# Tuning a helical minibinder against Rex

The target was Rex, a redox-sensing transcriptional repressor from Spirochaetales. The sequence used may represent just one domain of it.

Target sequence: MKKQISKPARERLIQLLRLLDQLEGSGEKTLITSGEIEMLTGWTDATVRRDISLLSANSATSSGYSIATLRTAIEDALSINRGERACCIVGLGRLGSALLEYEGLSSSSFVLKAGFDISKNRCETLRSSIPLYSTLRMERVIRDERIEFAILAVPEAVAQEVVDKLCEYGIKGIVNFTSRVLQVQETVSVQSLSVLDALQNLSSIV

The starting binder, 68 residues long: SELDKLQDELTDIASRLSSGATPEEKKEIYRRAMAIKAAGERLKAAGDDDPADVQELLSYTNAVISNI

The site on Rex combined hydrophobic side chains, including Ile118, Leu136, Pro155 and Val158, with polar groups such as Asp117, Ser119, Lys120 and Glu161. The binder faced it with helices 1 and 3. All structures and outcomes here were computed, and none was tested experimentally. Each trial was built on, and compared with, the best design so far, called the baseline.

## Trial 1: I13L, Y60L and N67K

Together, I13L, Y60L and N67K gave a predicted loss. In the binder, Ile13 had made no lasting target contact, while Tyr60 had rested on Rex's Ile118 and Val158. Binder Asn67 had hydrogen-bonded to Rex's Arg180 and Ala157 backbone. Disturbing either anchor could have hurt, but the variant could not be placed reliably.

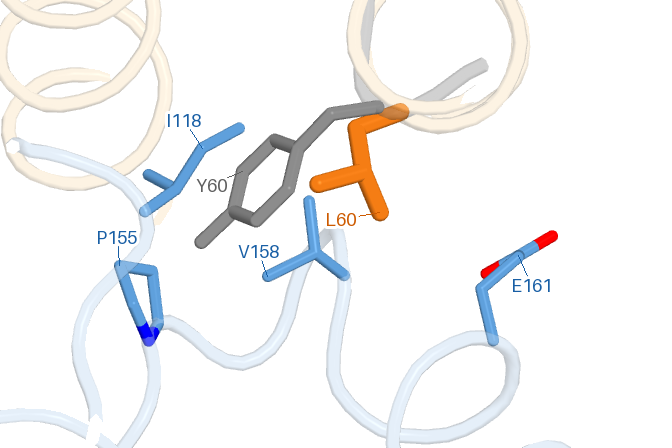
Y60L, with the old side chain gray, the new one orange, and target residues Ile118, Pro155, Val158 and Glu161 blue. Here and below, any dashes link polar atoms that lie close in one sampled model; the discussion ignores those that don't recur across predictions.

## Trial 2: A63G

The A63G variant was predicted to bind worse. Ala63, on binder helix 3, had leaned against Rex's Glu161. Glycine removes that methyl group and tends to loosen helices, either of which might explain why no dependable binding arrangement emerged.

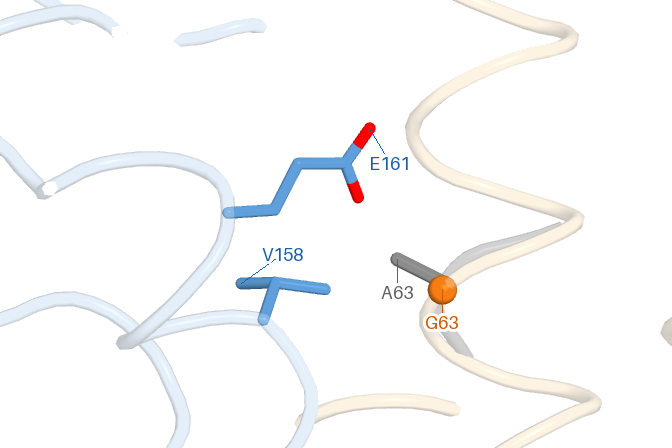
A63G beside target Val158 and Glu161.

## Trial 3: Y60F

Y60F brought a predicted gain and became the baseline. The ring kept its contacts with Rex's Ile118 and Val158 and added Glu161 and Val162. Without a hydroxyl to accommodate, it probably settled better into this largely hydrophobic patch. Meanwhile, binder Leu17 and Ala63 eased away from target Ala157 and Glu161, respectively.

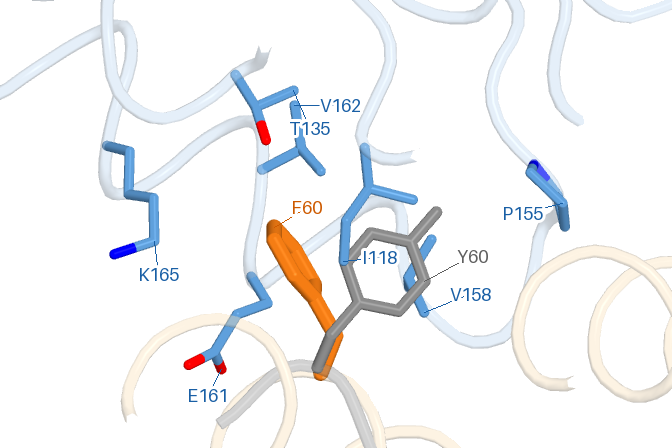
Y60F among target Ile118, Val158, Glu161 and Val162.

## Trial 4: D8Q, L17M and S59T

Combining D8Q, L17M and S59T produced a large predicted loss. Binder Asp8 had hydrogen-bonded to Rex's Ser119 and Asn121, and binder Ser59 to Rex's Glu161. Their replacements only grazed the target, and Met17 found no steady partner. The missing hydrogen bonds were a plausible cause, though no change was isolated.

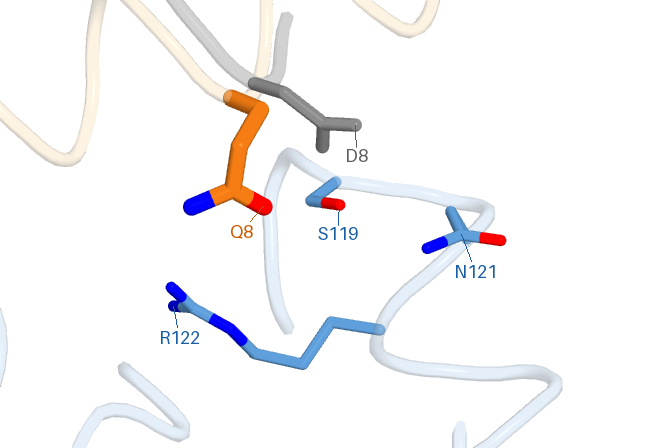
D8Q near target Ser119, Asn121 and Arg122.

## Trial 5: L57R, F60Y and A63L

With L57R, F60Y and A63L, the design scored far below the baseline. Its placement was uncertain, so only the old contacts offered clues. The changes restored the less favored hydroxyl, put a charge near Rex's hydrophobic Ile118, and added bulk where alanine had brushed target Ala157, Val158 and Glu161.

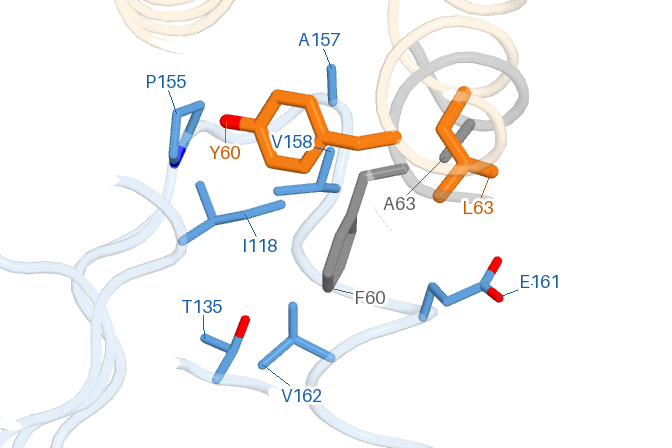
F60Y and A63L with target Ile118, Ala157, Val158 and Glu161.

## Trial 6: D4W, D8Q and T11E

The predicted effect of D4W, D8Q and T11E was strongly negative. All lay on helix 1, facing Rex's stretch from Asp117 to Arg122. Replacing binder Asp8 may have cost its hydrogen bonds, and Glu11 may have been repelled by target Asp117, but there was no trustworthy complex to check.

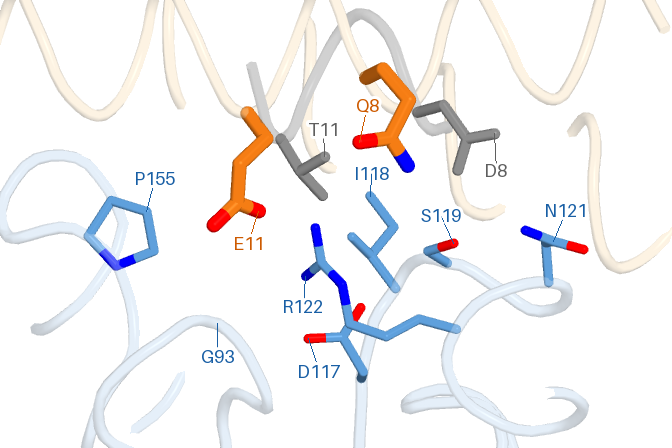
T11E and D8Q with target Asp117, Ser119, Asn121 and Arg122.

## Trial 7: D4L, F60G and A63R

The variant carrying D4L, F60G and A63R was expected to be a much weaker binder. Glycine deleted the ring that had covered Rex's Ile118 and Val158, while arginine put a long, charged side chain in place of a methyl. Either seemed costly, although the binder's position was too uncertain to assign blame.

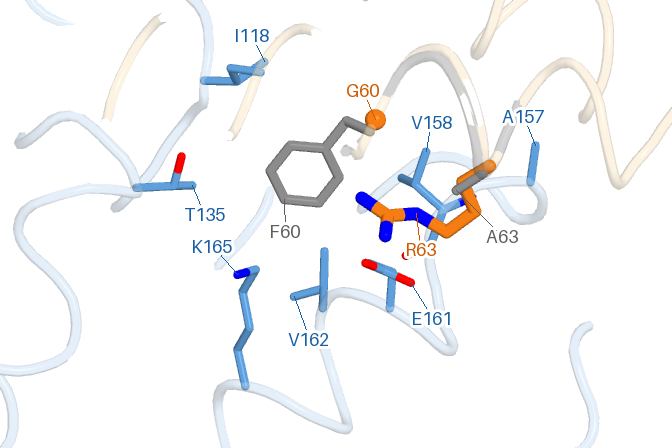
F60G and A63R, laid onto the earlier design's pose, with target Ile118, Val158 and Glu161.

## Trial 8: L10F, D50N and S59V

L10F, D50N and S59V together scored below the baseline. Binder Phe10 gained packing against Rex's Ile118 and Val158, and loop position 50 stayed out of the interface. However, Val59 could not keep serine's hydrogen bond to target Glu161, and binder Gln7 lost its bond to the target's Lys120 backbone. These polar losses may have outweighed the extra packing.

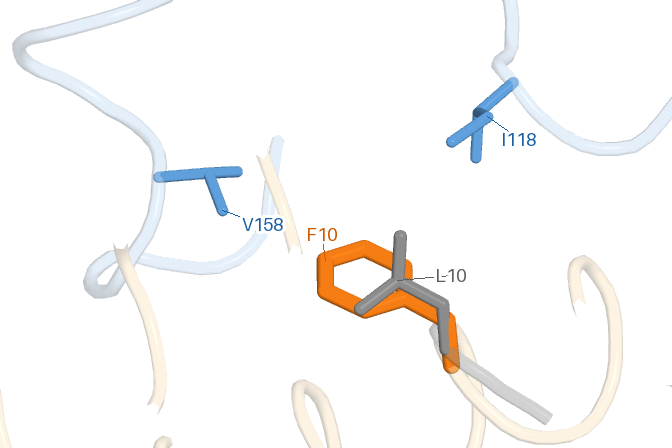
L10F beside target Ile118 and Val158.

## Trial 9: D4G, Q7E and F60L

A predicted loss followed D4G, Q7E and F60L. Binder Glu7 traded a hydrogen bond to Rex's Lys120 backbone for a salt bridge with its side chain. Leu60 kept much of the ring's packing but fell short of target Val162, and binder Asp8 no longer lay against target Asn121. Reduced packing, or a helix loosened by Gly4, could have been responsible.

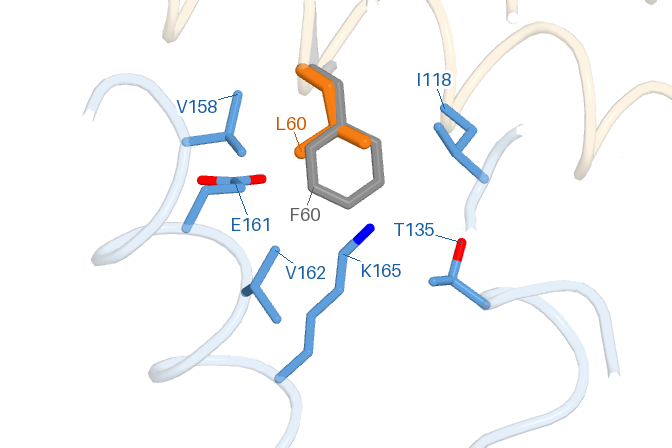
F60L among target Ile118, Val158, Glu161 and Val162.

## Trial 10: A63G

A63G, now alongside Phe60, was predicted to bind far worse. The alanine had only skimmed Rex's Ala157, Val158 and Glu161, so its contacts hardly explained the size of the loss. The variant had no convincing placement, perhaps because helix 3 was less stable.

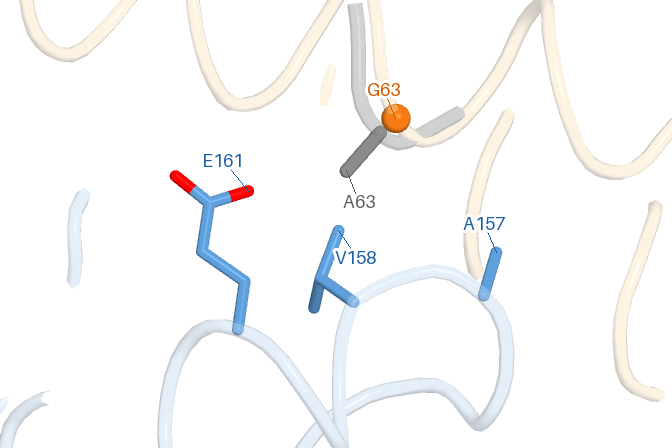
A63G near target Ala157, Val158 and Glu161.

## Trial 11: F60I

On its own, F60I caused a large predicted loss and left the complex poorly defined. Hydrophobicity alone was apparently insufficient. Isoleucine is shorter and branches close to the backbone, so it probably could not span Rex's Ile118, Val158, Glu161 and Val162 as the flat ring had.

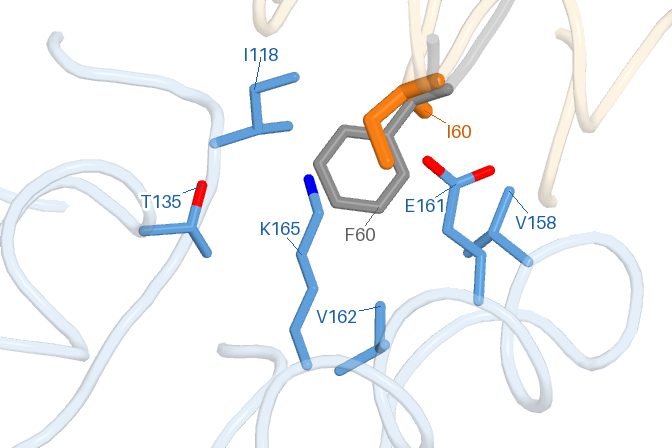
F60I with target Ile118, Val158, Glu161 and Val162.

## Trial 12: T11K, E56T and A63G

T11K, E56T and A63G delivered a large predicted gain, and all three entered the baseline. Where Thr11 had made only glancing contact, Lys11 formed a salt bridge with Rex's Asp117 and lay along its Ile118, Ser119 and Pro155. Binder Thr56 still touched target Leu136 but gave up glutamate's other packing and its hydrogen bonds to target Thr135 and the Leu136 backbone.

Elsewhere, binder Leu3 reached Rex's Leu136 and binder Asp4 formed a salt bridge with Rex's Lys120, while binder Gln7 and Asp8 lost hydrogen bonds. Lys11 seemed the likeliest contributor, but it was never tested alone. Gly63 remained at the fringe of the interface, and the contacts did not reveal why it was now tolerated.

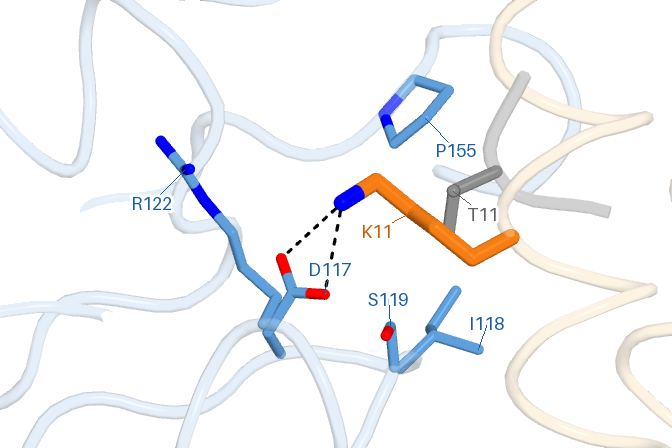
T11K with target Asp117, Ile118, Ser119 and Pro155.

## Trial 13: Q7M

The Q7M variant was expected to be a stronger binder and was carried forward. Like glutamine, methionine lay against Rex's Ile118 and Leu136, but its nonpolar side chain presumably suited them better than an amide. Binder Phe60 also firmed up against target Val158, while binder Leu10 left Ile118 and binder Asp8 lost a hydrogen bond to Rex's Asn121 backbone.

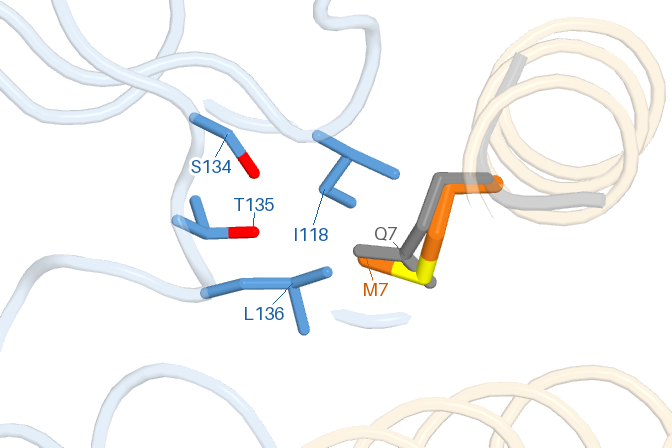
Q7M near target Ile118, Thr135 and Leu136.

## Trial 14: D4L

D4L scored about level with the baseline and was not kept. Leucine preserved the packing against Rex's Lys120 without the salt bridge. That suggested the charge pair added little, or that nonpolar contact made up for it.

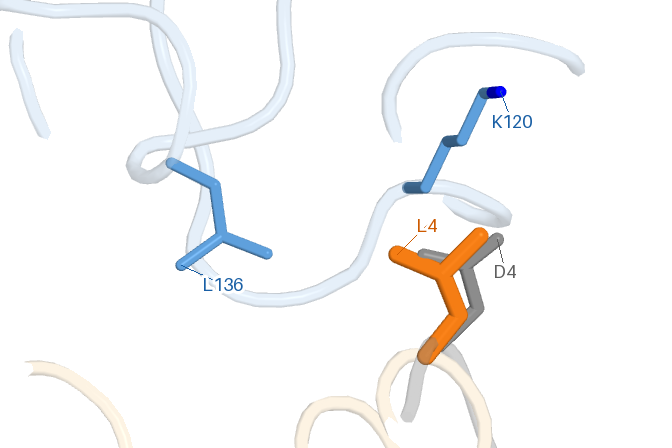
D4L with target Lys120 and Leu136.

## Trial 15: S18Y

For S18Y, the predicted effect was strongly negative. The small serine on helix 1 had tucked against Rex's Pro155 and hydrogen-bonded to the backbone of its Glu156 and Ala157. Tyrosine merely rested on Glu156. Its bulk probably pushed the surfaces apart, since binder Leu17 also lost packing with target Ala157, as did Phe60 with target Val158 and Lys165.

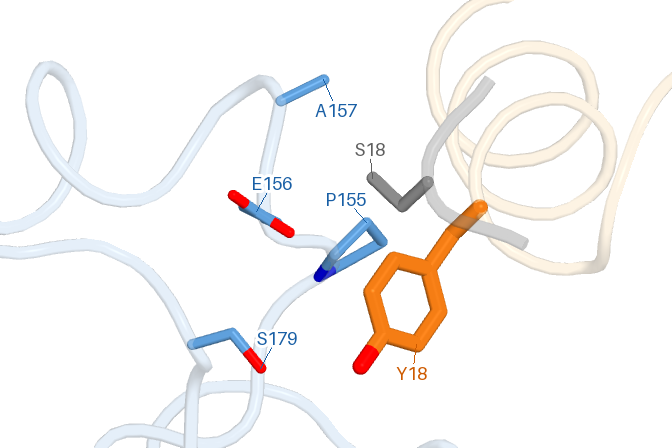
S18Y beside target Pro155, Glu156 and Ala157.

## The resulting design: Q7M, T11K, E56T, Y60F and A63G

The best design came from trial 13. It had a confidently modelled interface and was predicted to bind far better than the starting binder.

Final sequence: SELDKLMDELKDIASRLSSGATPEEKKEIYRRAMAIKAAGERLKAAGDDDPADVQTLLSFTNGVISNI

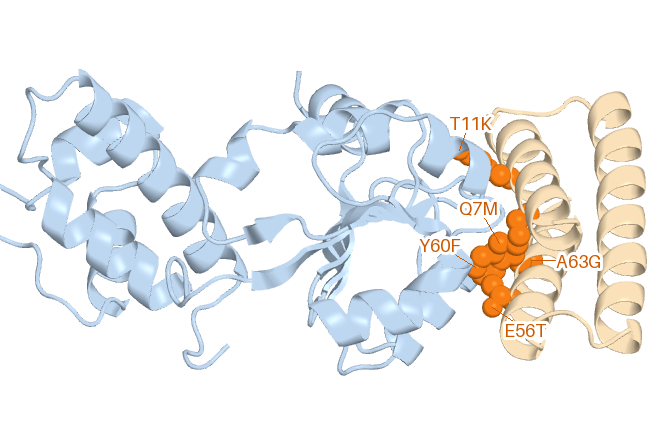
The final complex, with Rex pale blue, the binder pale orange, and side chains that differ from the start as orange spheres.

On binder helix 3, the predictions favored phenylalanine at position 60, spread across Rex's Ile118, Val158 and Val162. Tyrosine and isoleucine each did worse in direct comparisons. Toward one end of that helix, Asn67 hydrogen-bonded to Rex's Ala157 backbone. Toward the other, Asp53 paired with Rex's Arg137 and joined Thr56 against target Leu136.

On helix 1, they favored nonpolar methionine at position 7 against Rex's Ile118 and Leu136, and a small hydrogen-bonding serine at 18 for the target's loop backbone. With less direct evidence, they also supported lysine at 11, opposite Rex's Asp117, and aspartate at 8, beside its Ser119. Position 4 accepted either aspartate or leucine.

The predictions argued against bulk at binder position 18 and against losing the ring at 60. Combinations that replaced Asp8 or Ser59 also fared poorly. Glycine at 63 was unfavorable whenever tried alone, so its presence in the best design was no evidence that it helped.